# Designing a minibinder for antitoxin HicB

The target is antitoxin HicB from Actinomycetaceae.

Target sequence: MRVMIDVKLNRSGKWWAAEVPVGDRTFYTQGRDLAEVKMMAEDVLKMCAEDETLPNPESMEVNLVLPRAFAADIAAYRSDQEAAQVAAEKSRKTQSTLVVRLRGEGVKVADIAAMLGITKGRVSQLAKA

Starting binder: MEDGIFSLRRMMKVLSRSSPEEKEEKVKELAEMMRKHGMDEEHIKHLIESAKELLELARKKQQ

A model of the two together, with the target as the first chain:
Amino acid sequence: MRVMIDVKLNRSGKWWAAEVPVGDRTFYTQGRDLAEVKMMAEDVLKMCAEDETLPNPESMEVNLVLPRAFAADIAAYRSDQEAAQVAAEKSRKTQSTLVVRLRGEGVKVADIAAMLGITKGRVSQLAKA
Amino acid sequence: MEDGIFSLRRMMKVLSRSSPEEKEEKVKELAEMMRKHGMDEEHIKHLIESAKELLELARKKQQ
């Protein structure tokens, strides 16, 4: 089981500035990219563990907390992306179902392709299911 | 010219090896280097303070 340490990030020029909480103290470190800043924050935790004030340093994991504006925009993007993926999956299932049904009723491949706006090859592919 | 020159461990080593008379000059040199690499003044101040605090903690463990 790992304890998550929330490391708050801000931009400082081209750098990520990081706030690493250790008990009642806050230590600052930095990185040029997220991977580097995570490593630097982990090193702060290791240095503080040498003080024997941290419980189980190997059970701690750094969680990078993006500035609120970044986090909100990313969350909105991810929500939209998920909704699009769900809609696309539903459409593919509906498409497959329609092809099978229409072929079962004797509708020609060319007519199905025209009705659904897809290629004849795609109709044939879906019919093999 | 290594990108890792600004780590807290490196700053601590520089400061720990400095005499009291040299320490203020070394802090200015570290700050100037960080400034040349595009860090803002508040960030530089916080990094130096963190290095000093971590060095103080390490010295207490040696007693």

All structures and binding effects here are computed estimates that await experimental confirmation.

## Loops around target Trp15

Problem 1. Binder loop residue Phe6 rests on target Trp15 and hydrogen-bonds through its backbone to target Gln30. Is p.Phe6Leu affinity-enhancing, affinity-reducing or affinity-neutral?

Solution. Affinity-neutral in the prediction, so the starting binder remains the parent, the best design so far. Leucine loses the Trp15 contact but keeps the backbone bond, suggesting the ring is dispensable.

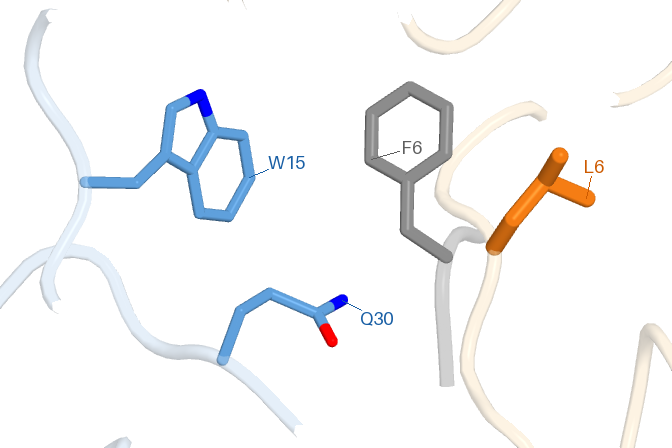
Binder p.Phe6Leu, with the old side chain gray, the new one orange, and target Trp15 and Gln30 blue. In every panel, a dashed line is a polar contact in that particular model; the text follows the consensus of the predictions, so the two can differ.

Problem 2. Binder loop residue Met39 touches target Trp15 and Gln30; His46, in helix 3, touches target Tyr28. Would p.Met39Leu with p.His46Gln hurt binding?

Solution. No, it is predicted to help, and this design becomes the parent. Leu39 retains only Trp15, Gln46 retains Tyr28, and binder Phe6 and Asp40 gain packing against target Gln30 and Ser12, respectively. The loops may fit better, but neither replacement can be credited alone.

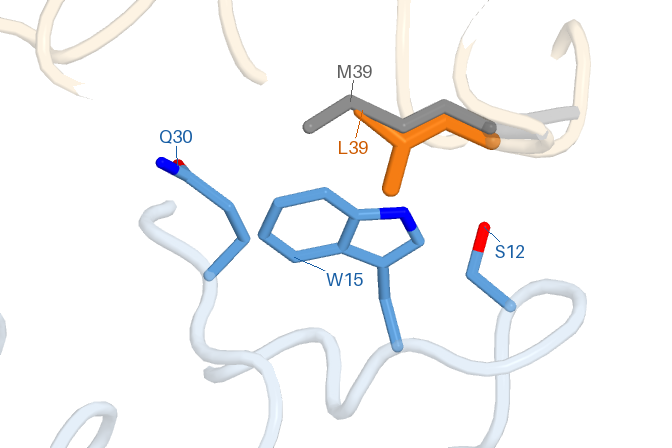
Binder p.Met39Leu with target Ser12, Trp15 and Gln30.

Problem 3. Binder Leu39 meets target Trp15, while Lys61, in helix 3, touches target Glu50 and hydrogen-bonds to its backbone. Say whether p.Leu39Arg with p.Lys61Gln compromises binding.

Solution. Yes, predicted binding suffers greatly. Arg39 touches target Trp15 and Gln30, Gln61 shifts to target Asp51, and the packing just gained by binder Phe6 and Asp40 disappears. Crowding a charge into the interface may be costly, though either replacement could be responsible.

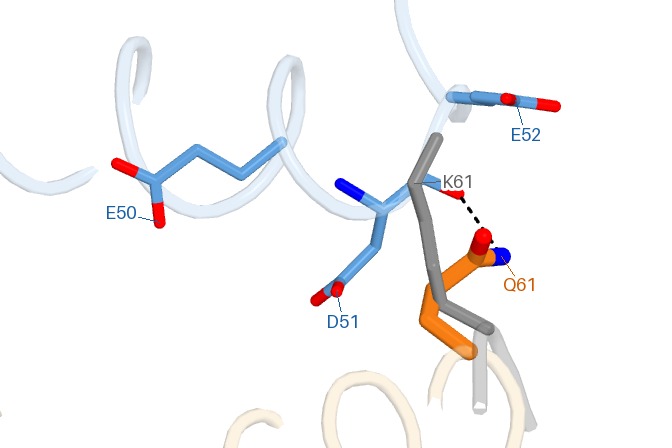
Binder p.Lys61Gln with target Glu50, Asp51 and Glu52.

## Helix 3 and the preceding loop

Problem 4. Binder Glu53, in helix 3, lies against target Phe27. Make a call on p.Glu53Phe: keep, cut or indifferent?

Solution. Cut; modelled binding worsens sharply. The ring reaches target Arg25 and Phe27, but binder Leu57 loses Arg25, and binder Met1 and Arg9 also lose packing. A bulky aromatic here may unsettle the wider fit.

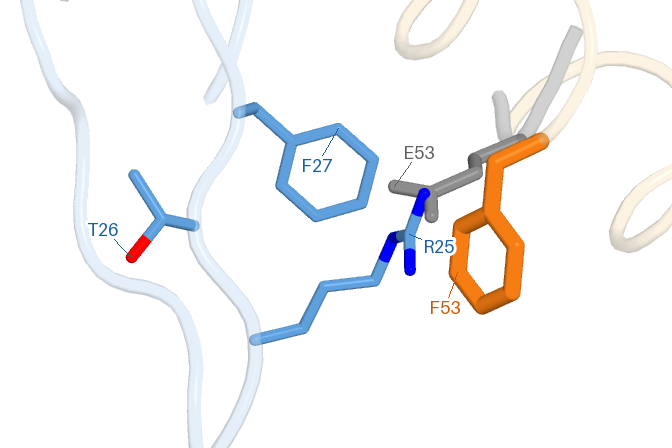
Binder p.Glu53Phe with target Arg25, Thr26 and Phe27.

Problem 5. Binder loop residue Asp40 touches target Ser12 and bonds to it through its own backbone; Glu53 meets target Phe27. Does p.Asp40Met with p.Glu53Leu make a better binder?

Solution. No, it is predicted to be much the same, and the parent stays. Both new residues preserve those contacts, suggesting that phenylalanine's trouble at 53 is size or shape rather than lost charge.

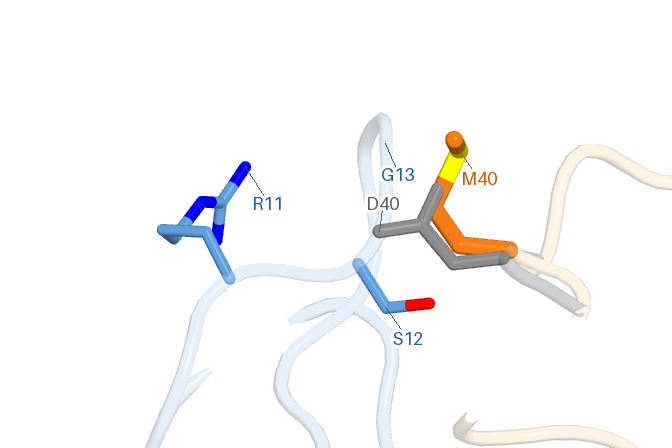
Binder p.Asp40Met with target Arg11, Ser12 and Gly13.

Problem 6. Binder loop residue Gly38 grazes target Ser12 through Trp15. Which binds more tightly, p.Gly38His or the parent?

Solution. The parent, by prediction. Histidine adds no firm contact, while binder Met1, Arg9 and Leu57 lose packing elsewhere. Glycine may allow a turn that histidine strains.

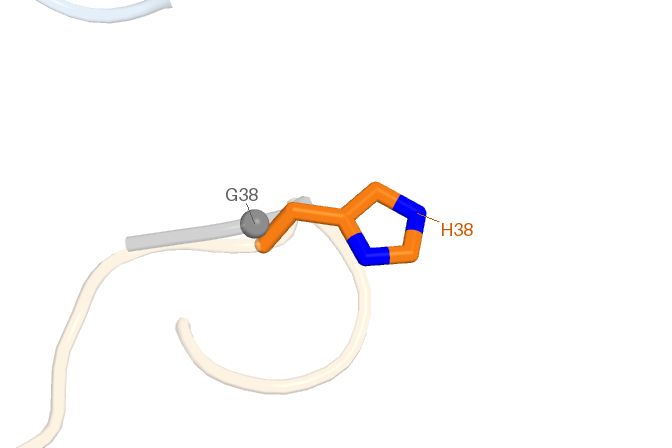
Binder p.Gly38His, with no target residue close enough to draw.

Problem 7. Binder Lys60, in helix 3, sits near target Arg25, another positive charge. Categorise the effect of p.Lys60Ala on affinity.

Solution. Neutral as computed, so it is not adopted. Alanine makes no lasting contact, and binder Lys61 loses its bond to target Glu50, perhaps offsetting any relief from repulsion.

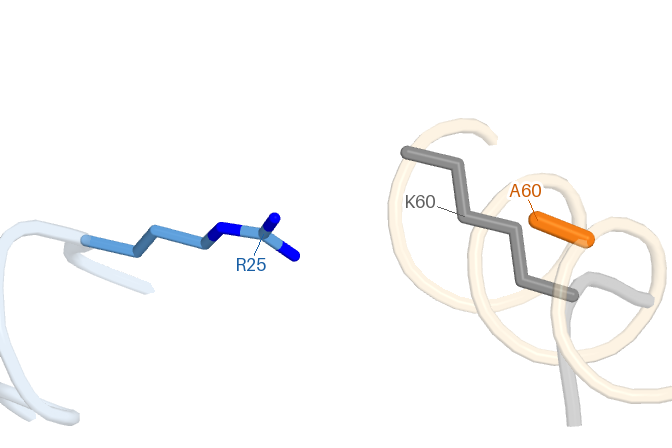
Binder p.Lys60Ala with target Arg25.

Problem 8. Binder Asp40 holds target Ser12 through packing and a backbone bond. Would p.Asp40Asn hurt binding?

Solution. No, little effect is expected, and the parent stays. Asparagine loses the packing but keeps the bond, so the negative charge appears unnecessary.

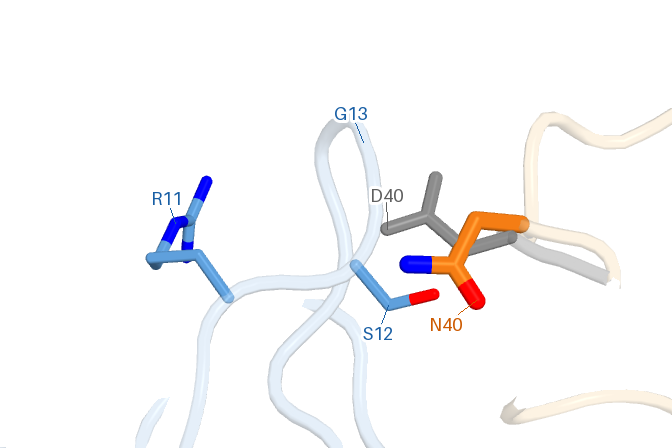
Binder p.Asp40Asn with target Arg11, Ser12 and Gly13.

## Helix 1 and its flanking loops

Problem 9. Binder loop residue Ser19 has no persistent target contact. Say whether p.Ser19Thr compromises binding.

Solution. No, predicted binding is intact but no better, so serine stays. Threonine also sits clear of the target, which probably explains the tolerance.

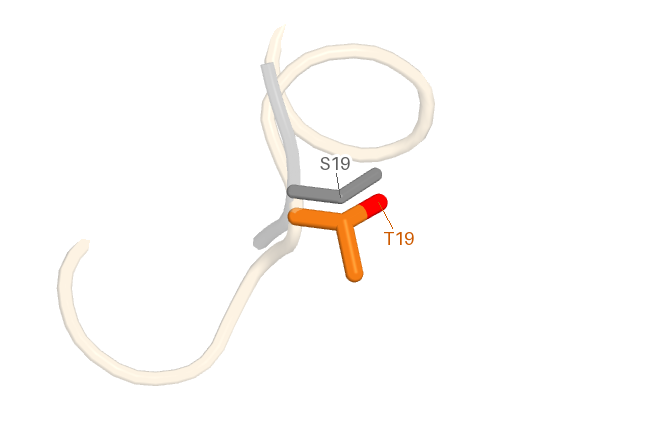
Binder p.Ser19Thr, with no target residue near enough to show.

Problem 10. Binder Asp3, in the N-terminal loop, has no settled partner on the target. Is p.Asp3Glu a keep, a cut or indifferent?

Solution. Indifferent; computed binding is flat and the parent stands. The longer acid finds no partner either. Binder Met1 leaves target Met40, apparently at little cost.

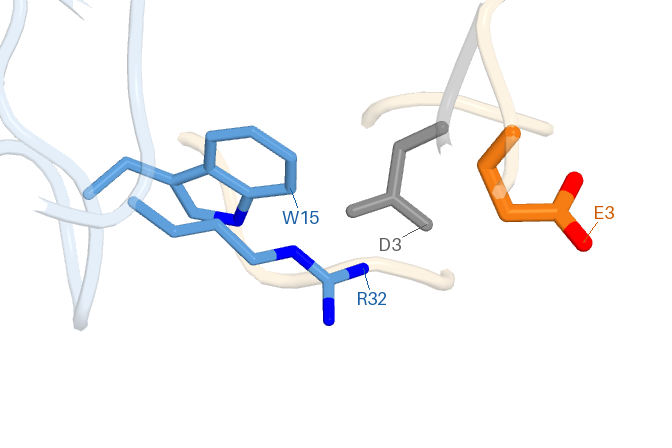
Binder p.Asp3Glu with target Trp15 and Arg32.

Problem 11. Binder Phe6 leans on target Trp15 and Gln30, and Asp40 engages target Ser12. Does p.Phe6Ser with p.Asp40Asn make a better binder?

Solution. No, it is predicted to make a worse one. Ser6 moves to target Met40, binder Leu47 loses target Thr29 and Gln30, and Asn40 keeps only its backbone bond. Since p.Asp40Asn alone is neutral, serine is the likelier cause. With leucine tolerated, position 6 seems to need hydrophobic bulk.

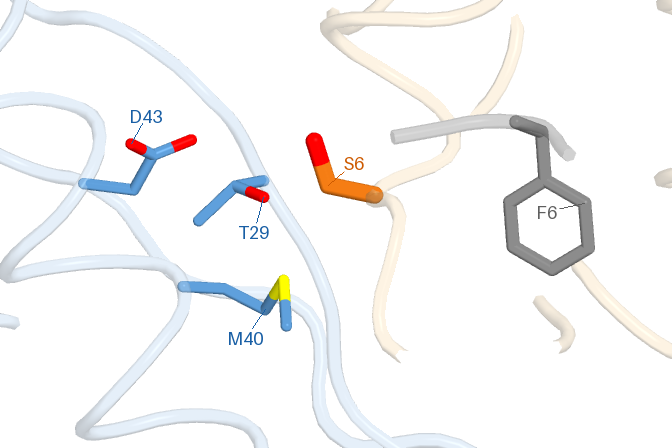
Binder p.Phe6Ser, the old binder overlaid on the new pose, with target Thr29, Met40 and Asp43.

Problem 12. Binder loop residue Ser7 brushes target Gln30 and Met40. Arg9, in helix 1, contacts target Asp43 and Met47, forming a salt bridge with the former. Which binds more tightly, p.Ser7Tyr with p.Arg9Lys or the parent?

Solution. The parent, by a wide predicted margin. Tyr7 takes target Trp15 and Gln30 from binder Phe6, while Lys9 keeps the salt bridge but loses Met47. Either disruption could account for the drop.

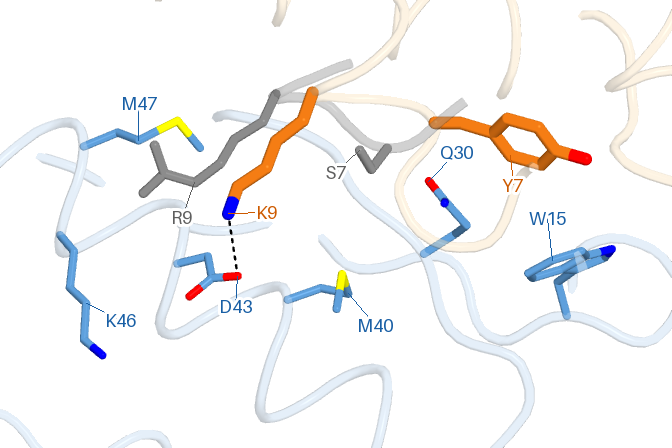
Binder p.Ser7Tyr and p.Arg9Lys with target Trp15, Gln30, Met40, Asp43, Lys46 and Met47.

## Along the target's strands and helix

Problem 13. Binder Leu47, in helix 3, covers target strand residues Tyr28, Thr29 and Gln30. Categorise the effect of p.Leu47Ile on affinity.

Solution. Affinity-enhancing in the model; this becomes the parent. Isoleucine keeps the same partners, so its own contacts do not explain the gain. Its branching may adjust the fit: binder Leu8 gains target Thr29, and binder Leu39 replaces Phe6 against target Gln30.

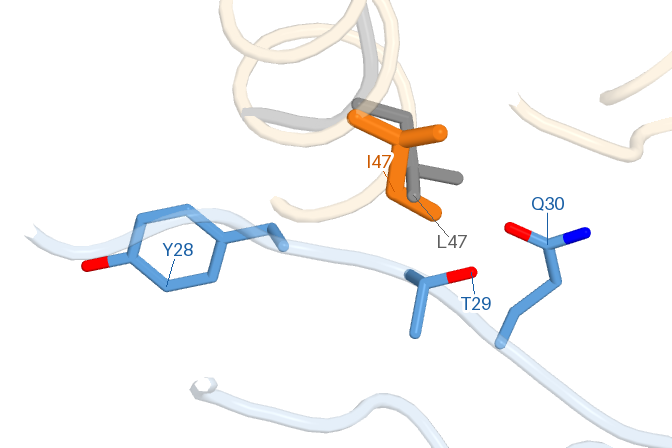
Binder p.Leu47Ile with target Tyr28, Thr29 and Gln30.

Problem 14. Binder Leu57, in helix 3, rests against target Arg25 and Phe27. Would p.Leu57Arg hurt binding?

Solution. No real effect is predicted, and leucine stays. Arginine keeps Phe27 and trades the Arg25 contact for a salt bridge to target Asp51, apparently an even exchange.

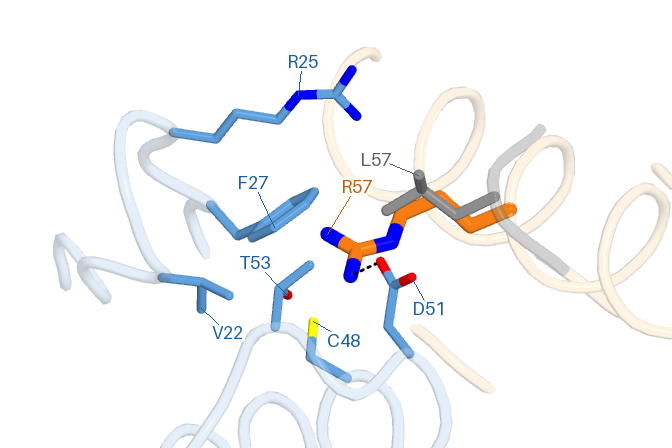
Binder p.Leu57Arg with target residues including Arg25, Phe27 and Asp51.

Problem 15. Binder Asp40 now bonds to the backbone of target Gly13 besides engaging Ser12. Say whether p.Asp40Leu compromises binding.

Solution. No, modelled binding holds level, and the parent stays. Leucine loses Gly13 but preserves both Ser12 interactions, again suggesting that the backbone matters most here.

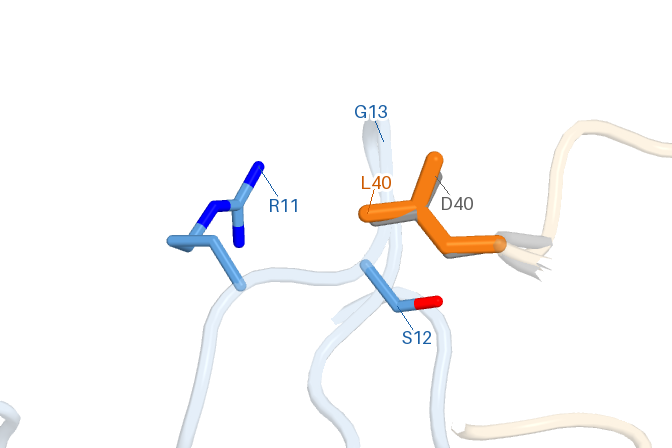
Binder p.Asp40Leu with target Arg11, Ser12 and Gly13.

Problem 16. Binder loop residue Gly4 has no stable target contact; Leu54, in helix 3, touches target Phe27 and Met47. Make a call on p.Gly4Asn with p.Leu54Phe: keep, cut or indifferent?

Solution. Keep; predicted binding improves, making this the parent. Asn4 hydrogen-bonds to target Gln30 and Glu36 and lies against Glu36 and Met40. Phe54 adds target Val44 and Cys48 to leucine's partners, plausibly filling a hydrophobic patch. Either replacement, or both, could supply the gain.

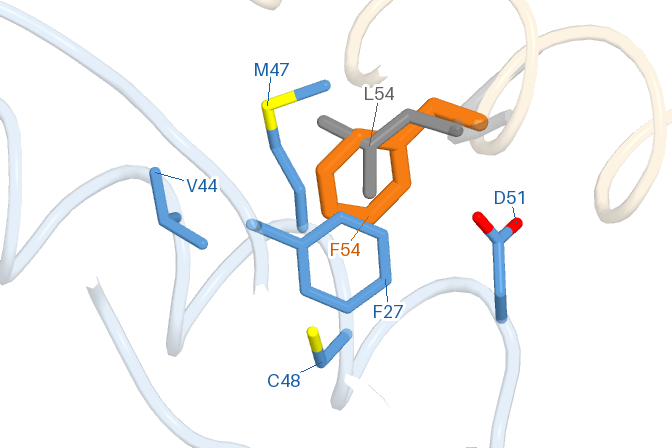
Binder p.Leu54Phe with target Phe27, Val44, Met47, Cys48 and Asp51.

Problem 17. Binder Leu39 touches target Trp15, and Leu57 now meets target Arg25 and Asp51. Does p.Leu39Asn with p.Leu57Phe make a better binder?

Solution. No, a far worse one by prediction. Asn39 keeps Trp15 and bonds to target Ser12 and Gln30, while Phe57 touches target Arg25, Leu54 and Pro55. However, binder Asn4 and Phe6 lose their bonds to Gln30, and binder Lys61 its bond to target Glu50. Competition for Gln30 or bulk at 57 may be responsible.

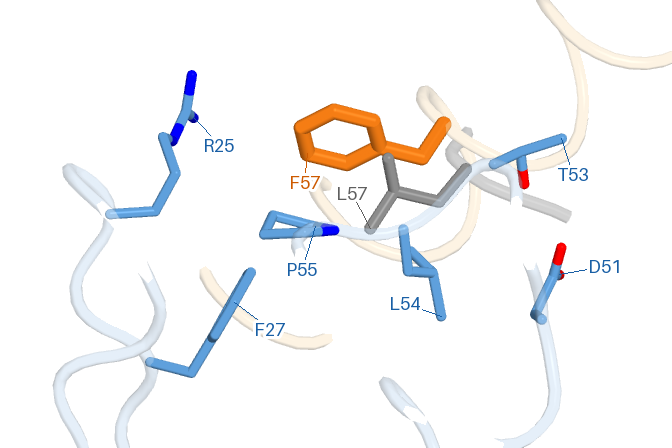
Binder p.Leu57Phe with target residues including Arg25, Asp51, Leu54 and Pro55.

## What HicB wants from a binder

Design 16 is the best overall, carrying p.Gly4Asn, p.Met39Leu, p.His46Gln, p.Leu47Ile and p.Leu54Phe. It is predicted to bind far better than the starting binder, with a confidently modelled interface.

Its sequence: MEDNIFSLRRMMKVLSRSSPEEKEEKVKELAEMMRKHGLDEEHIKQIIESAKEFLELARKKQQ

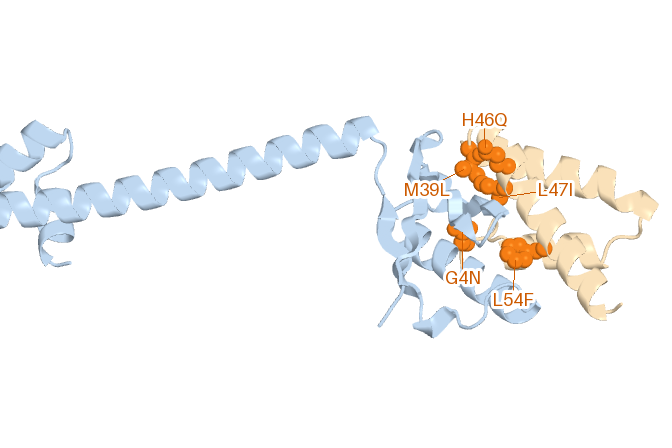
The final complex, with the target pale blue, the binder pale orange and the replaced side chains as orange spheres.

The predictions favor hydrophobic binder residues at 6 and 39 around target Trp15, and isoleucine at 47 against the target strand. They also favor Phe54 on the Phe27–Val44–Met47–Cys48 patch together with Asn4 bonding to target Gln30 and Glu36. The evidence for Leu39, like that for Gln46, comes only from paired replacements. The best design retains binder Arg9's salt bridge to target Asp43 and the hydrogen bonds of binder His43 and Ser50, though none is tested in isolation.

Binder position 40 accepts varied side chains while its backbone holds target Ser12, and the replacements tried at 3, 19 and 60 matter little. The predictions disfavor phenylalanine at 53, histidine in place of Gly38 and probably serine at 6. More tentatively, they argue against charged or polar residues at 39 and a large residue at 7 that displaces Phe6.